User: The target is the flagellar secretion chaperone FliS from Gammaproteobacteria: MSQFISSGRSNRYSTMQVANMYNYDALNEYQQIDIQSKVSNSTPHSLVSMLLQGVLDKLAKASGAIQRKDIAERGQAISESIRIIDNLRASLDLVSGGTIATGLASLYDYMERRLVEANAQSNEQIVEEVVTLINEIKSAWDTISTKQPQ

The starting design is a 92-residue minibinder: MSIPERILSLSPEEFERKIERLAERLSGPGQLFVAQAIIVRLMQRYGIGVSEDDLAAMLQEALDEARENMSPEEFERFMRDLREVFFGPDDD

The predicted pose of the binder on its target:
């Protein structure tokens, strides 16, 4: 796990660089709900993409709960989204992941602080800000393709 | 003007167009640079904890990493693609 002091003979596919940014044992804890029924080809890239989509799903529930003034559902949905973001942040490999992992950690920290504020104020505009940021991170992540080289 | 400085100087709309074209042209290790550039621009937009000099240094480090992970021929094509997209004719 911590053996990459030397960059040896690594073939640097995009997928291998992505694998170095996250600790996939931690990520798999979230995925275990769907492992046997939905995700049969769990690449490191797809695991992170699924978690980012999970945040979006919880934030959509939070927005709906805010509109209906459902305080219990709002709090639960926001707490669940923060839990996913915190798992993504805690799973970053700041040693092997370099500057992009450090940047992602800062962005995740910002999002968690904003979501705590959104919950305290019942503020859908802050939820929307975080939705936008997650979508942009997911777009960057999904841009890292596993297509065969030309 | 360096490629990092150019990337950081673009308007949000210009960056989106150029990074999308770059992502379509690159493969393999080059796509990691695309993701890194997007993340650095997000940090710039939200003003999170870094100066413009730090952002440029992060992008330069990403270029140095690309050089380490590519053959000389691959890196030369990669740099040519970067220059063409960021400094070449716009699609405006």

How does it sit?

Model: Every structure and binding effect here comes from a model, with nothing measured. The binder's third helix lays Ala35, Ile39, Leu42, Met43 and Tyr46 along a largely nonpolar surface of the target's helices, including Leu107, Tyr110, Leu133 and Ala140. The next binder loop adds Ile48, and the fourth helix reaches the target's Thr99.

User: Binder Leu42 rests against the target's Leu107, Leu133, Glu136 and Ile137. Is the binder predicted to be worse after leucine 42 to asparagine?

Model: Yes, far worse. No reliable bound arrangement emerges, probably because a polar amide suits this greasy patch poorly. The starting design remains the parent sequence.

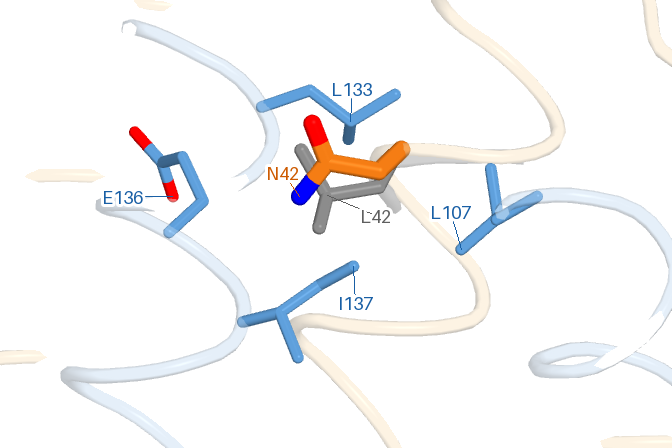
Leucine 42 to asparagine near target Leu107, Leu133, Glu136 and Ile137, with the old side chain gray, the new orange and target residues blue. These views use one predicted model apiece and draw its polar contacts as dashes; only those that persist from model to model count as bonds in the text.

User: Binder Glu20 has no lasting target contact, while Gln31 hydrogen-bonds to the target's Ser145 backbone. Do glutamate 20 to aspartate and glutamine 31 to serine improve predicted affinity?

Model: Yes, greatly, and this mutant becomes the parent sequence. Asp20 stays clear of the target, and Ser31 meets the target's Lys147. These contacts don't explain the gain, and neither mutation can be credited alone.

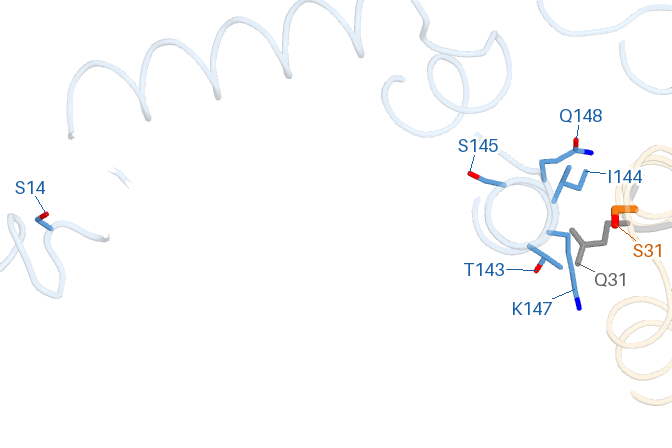
Glutamine 31 to serine near target Ile144, Ser145 and Lys147.

User: Binder Ile48 lies against the target's Ser106, Leu107 and Tyr110. Is isoleucine 48 to glutamine predicted to be beneficial, detrimental or neutral?

Model: Detrimental, so it is dropped. Gln48 hydrogen-bonds to the Ser106 backbone, which apparently cannot repay the lost nonpolar packing.

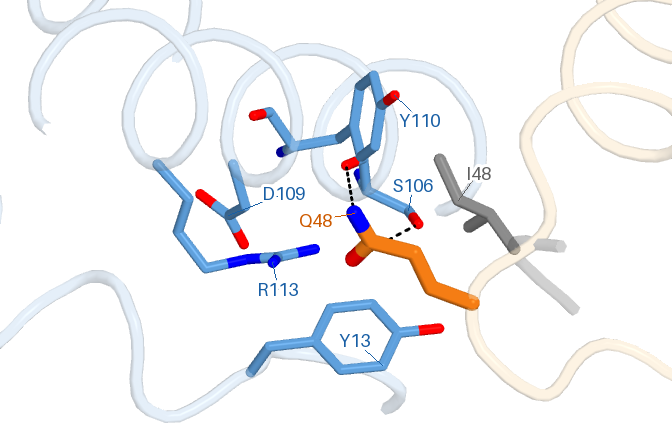
Isoleucine 48 to glutamine near target Ser106 and Tyr110, with the old binder overlaid on the new pose.

User: Binder Gln36 touches the target's Thr99 and Ile100. Does glutamine 36 to glycine make a worse binder?

Model: No, it is predicted to bind better, and the mutation is kept. Gly36 only grazes Ile100, but binder Leu32 gains contact with the target's Met16 and Ile144. Removing the side chain may let the helix settle more snugly.

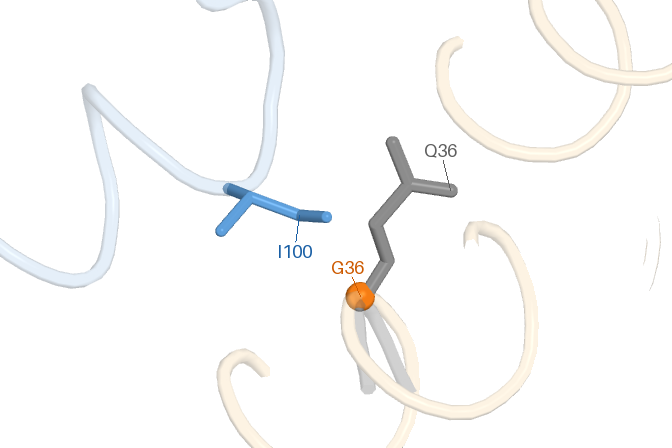
Glutamine 36 to glycine near target Ile100, with the old binder overlaid on the new pose.

User: Binder Ser31 now just brushes the target's Ile144. Does serine 31 to arginine give better affinity?

Model: Yes, predicted affinity improves, and Arg31 joins the parent sequence. Both it and binder Val34 now lean on the target's Thr143. Arginine's long stem probably supplies packing beyond serine's reach.

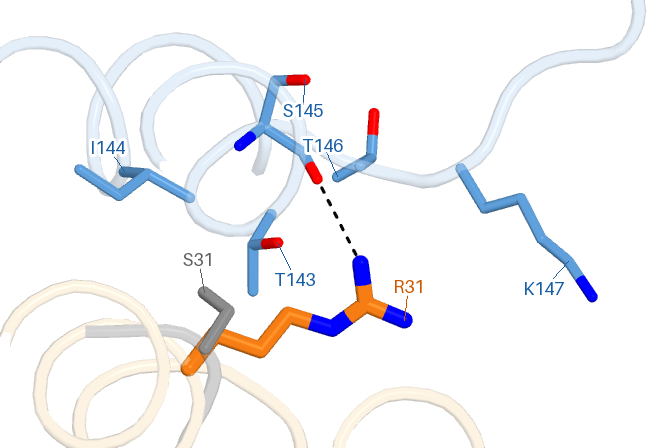
Serine 31 to arginine near target Thr143, Ile144 and Lys147.

User: Binder Gly36 hardly meets the target's Ile100. Which label fits glycine 36 to asparagine: beneficial, detrimental or neutral?

Model: Detrimental in the model, so glycine stays. Asn36 touches Ile100 and hydrogen-bonds to its backbone, but binder Met43 loses the target's Gly103, and binder Ala62 loses Thr99. Like glutamine, asparagine may prop the surfaces apart.

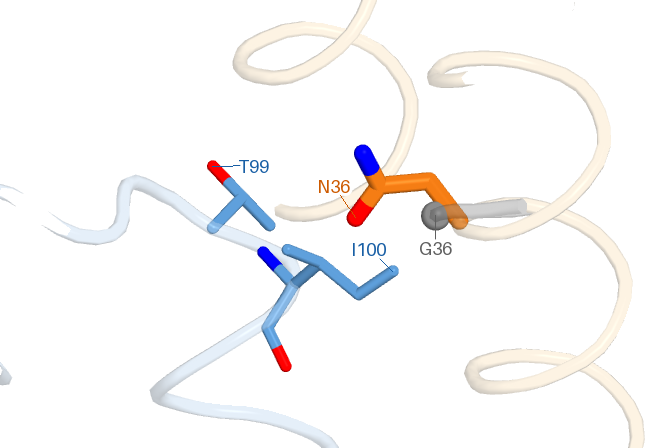
Glycine 36 to asparagine near target Thr99 and Ile100.

User: Binder Arg31 leans on the target's Thr143, and Glu61 skims its Thr99. Is binding worse after arginine 31 to glutamate with glutamate 61 to glutamine?

Model: Yes, it is predicted to be worse, and neither is kept. Glu31 touches the target's Ile144 and Lys147, while Gln61 skims Gly98 and Thr99. Both Arg31's and binder Val34's contacts with Thr143 disappear, which may matter, though the mutations' effects can't be separated.

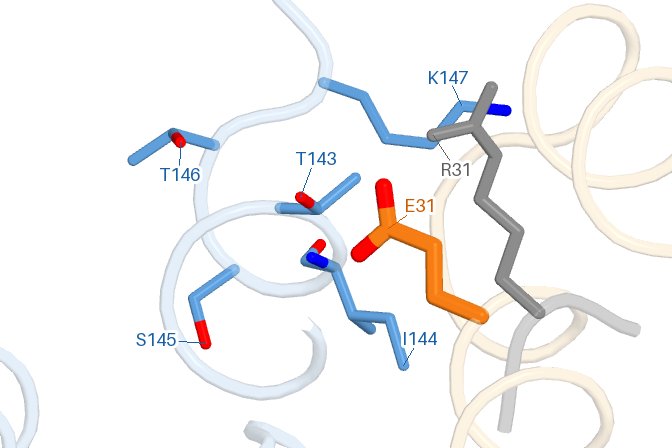
Arginine 31 to glutamate near target Thr143, Ile144 and Lys147.

User: Binder Val34 touches the target's Thr143, and Met58 rests on its Thr99, adding a backbone hydrogen bond. Do valine 34 to serine and methionine 58 to isoleucine improve affinity?

Model: No, predicted affinity is much poorer, and both are discarded. Ser34 has no stable contact, and Ile58 touches Thr99 without the hydrogen bond. The binder shifts, and its Ala62 and Glu65 lose packing and a hydrogen bond, respectively, at Thr99. Either mutation could be unseating it.

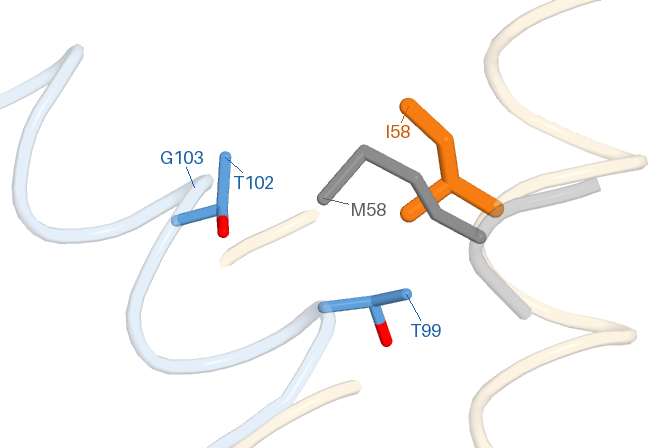
Methionine 58 to isoleucine near target Thr99, Thr102 and Gly103.

User: Binder Pro29 grazes the target's Tyr13, while Glu65 touches its Gly98 and hydrogen-bonds to Thr99. Are proline 29 to leucine and glutamate 65 to glutamine together beneficial, detrimental or neutral?

Model: Detrimental, by prediction, so the parent sequence stands. Leu29 packs against Tyr13, but Gln65 merely brushes that residue, and binder Ala62 leaves Thr99. Losing the Thr99 hydrogen bonds is a plausible cause, though Leu29 may contribute.

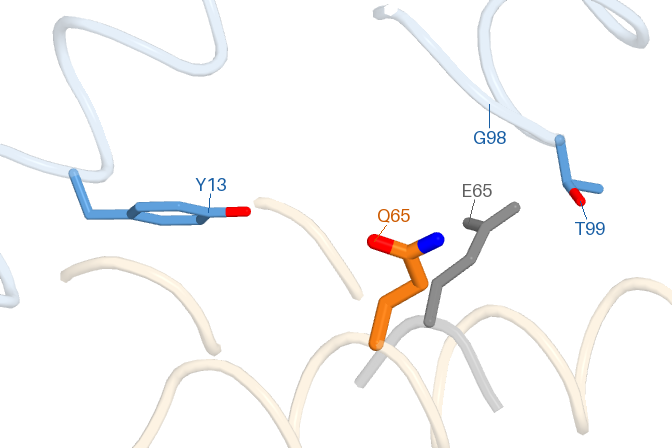
Glutamate 65 to glutamine near target Tyr13, Gly98 and Thr99.

User: Binder Ile39 sits against the target's Gly103, Leu104 and Leu107. Is the binder worse after isoleucine 39 to proline?

Model: Yes, predicted binding is far worse, and Ile39 stays. The model finds no convincing placement. Proline lacks the backbone hydrogen a helix needs, so it probably distorts the main binding helix while also removing nonpolar bulk.

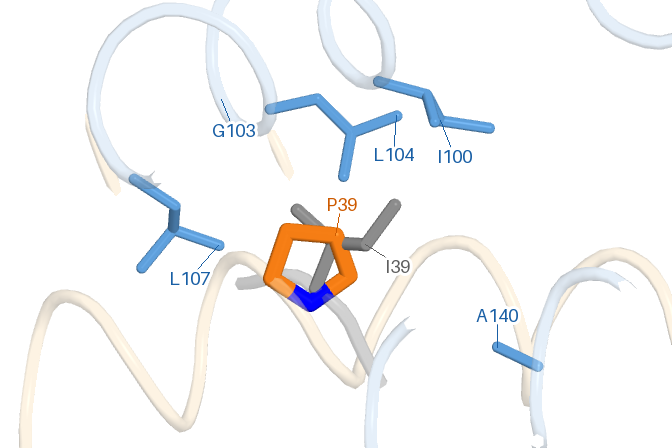
Isoleucine 39 to proline near target Gly103, Leu104 and Leu107.

User: Binder Arg31 contacts the target's Thr143, and Leu42 its Leu107, Leu133 and Glu136. Do arginine 31 to histidine and leucine 42 to valine give better affinity?

Model: No, computed affinity is far poorer, and neither carries forward. His31 hydrogen-bonds to the target's Lys147 backbone, Val42 no longer reaches Leu133, and binder Ala62 and Glu65 lose their hold on Thr99. Valine may be too short, but histidine could share the blame.

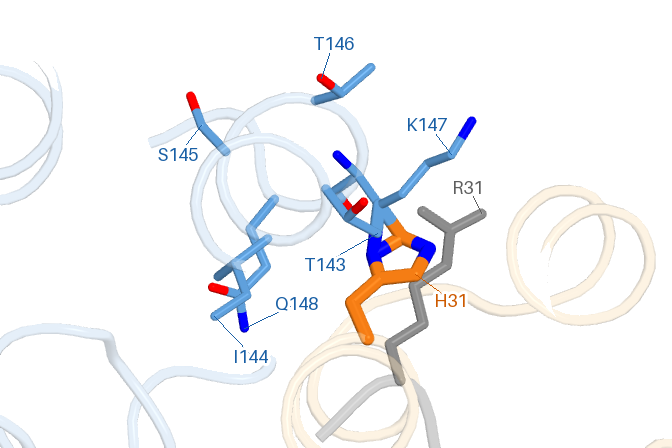
Arginine 31 to histidine near target Thr143 and Lys147.

User: Binder Tyr46 lies against the target's Tyr110, Glu129 and Leu133. Is tyrosine 46 to threonine beneficial, detrimental or neutral?

Model: Strongly detrimental in the prediction, so tyrosine stays. Thr46 keeps Tyr110 and Leu133 but misses Glu129, and binder Val34 loses the target's Thr143. A small side chain probably cannot cover what the ring does.

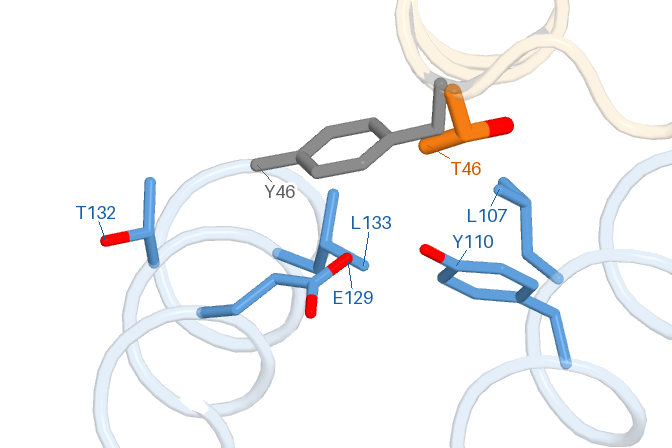
Tyrosine 46 to threonine near target Tyr110, Glu129 and Leu133.

User: Binder Val40 makes only glancing contact with the target's Thr99. Does valine 40 to alanine make a worse binder?

Model: Yes, it is predicted to bind far worse, and valine is retained. Ala40 has no lasting contact, and binder Ala62 loses Thr99. That hardly explains so large a drop; valine may support the binder's own fold.

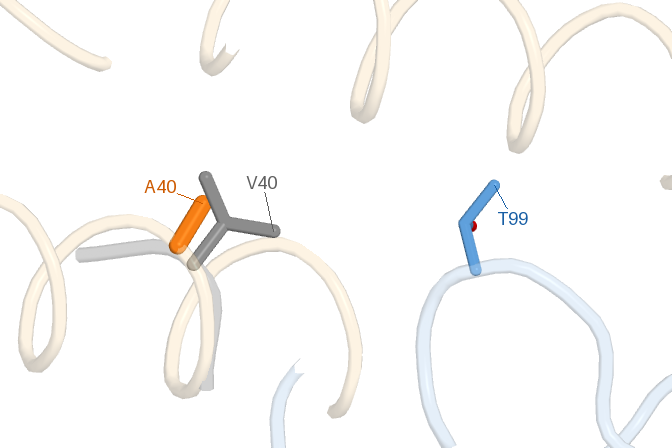
Valine 40 to alanine near target Thr99.

User: Binder Leu32 touches the target's Ile100 and Ile144, and Ala35 its Ala140 and Ile144. Do leucine 32 to glutamate and alanine 35 to glycine improve affinity?

Model: No, modelled affinity is much poorer, and the pair is dropped. Glu32 lies against the target's Met16, Gln17 and Val18, while Gly35 scarcely reaches alanine's partners. Binder Glu61 gains a hydrogen bond to the target's Thr99, but Ala62 and Glu65 lose their hold there. Either mutation might weaken nonpolar packing, and glycine may also loosen the helix.

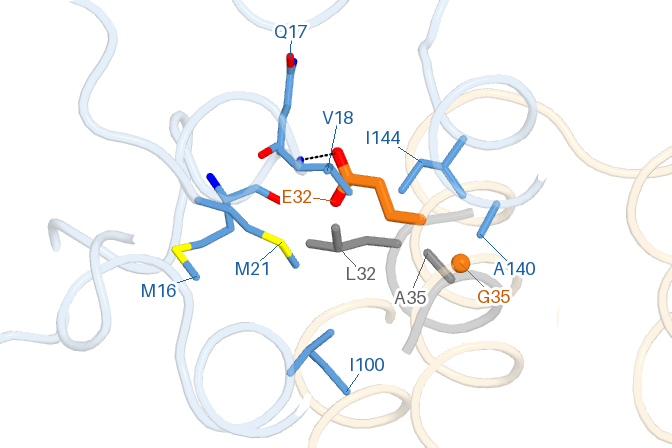
Leucine 32 to glutamate and alanine 35 to glycine near target Gln17, Val18, Ala140 and Ile144.

User: Binder Leu32 again starts against the target's Ile100 and Ile144, and Ala62 touches its Thr99. Is leucine 32 to glutamate with alanine 62 to leucine beneficial, detrimental or neutral?

Model: Predicted to be beneficial, and both are kept. Glu32 touches the target's Gln17 and hydrogen-bonds to its Val18 backbone, while Leu62 rests on Thr99, perhaps covering it more fully. Neither earns sole credit, but Glu32 is tolerated here, casting suspicion on Gly35 in the previous mutant.

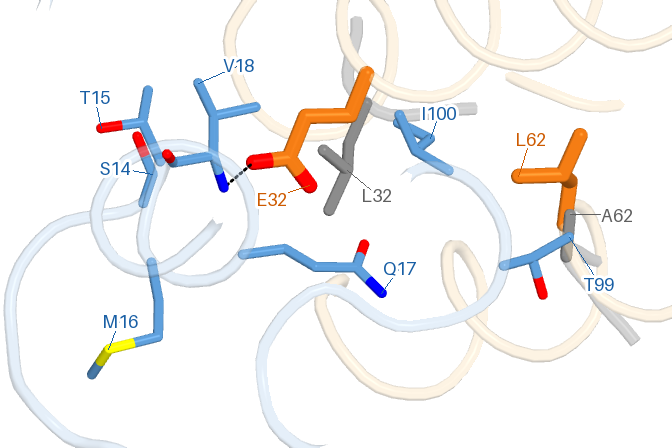
Leucine 32 to glutamate and alanine 62 to leucine near target Gln17, Val18 and Thr99.

User: Which design is best overall?

Model: That last mutant, predicted to bind far better than the start, with a confidently modelled interface. It carries Asp20, Arg31, Glu32, Gly36 and Leu62: MSIPERILSLSPEEFERKIDRLAERLSGPGREFVAGAIIVRLMQRYGIGVSEDDLAAMLQELLDEARENMSPEEFERFMRDLREVFFGPDDD

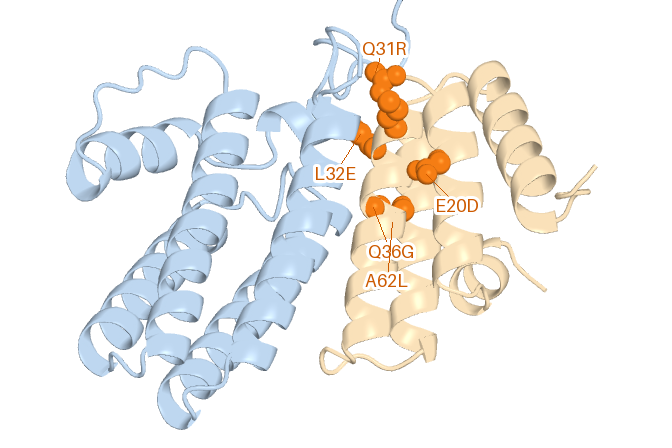
The final complex, with the target pale blue, the binder pale orange and side chains differing from the start as orange spheres.

User: What does this target want from a binder?

Model: The predictions favor an unbroken helix and adjoining loop with substantial hydrophobic side chains: binder Ile39, Leu42, Met43 and Ile48 around the target's Leu107, and aromatic Tyr46 against its Tyr110 and Leu133. They favor glycine at binder position 36, valine at 40 and, less certainly, alanine at 35. Arginine beats serine at 31, despite lying near the target's like-charged Lys147.

In the best model, binder Met58, Leu62 and hydrogen-bonding Glu65 gather around the target's Thr99, and binder Glu32 reaches its Val18 backbone, though none of their contributions is isolated. The predictions argue against polar replacements at 42 or 48, proline at 39, smaller side chains at 40 or 46, and trading snug packing for an extra hydrogen bond.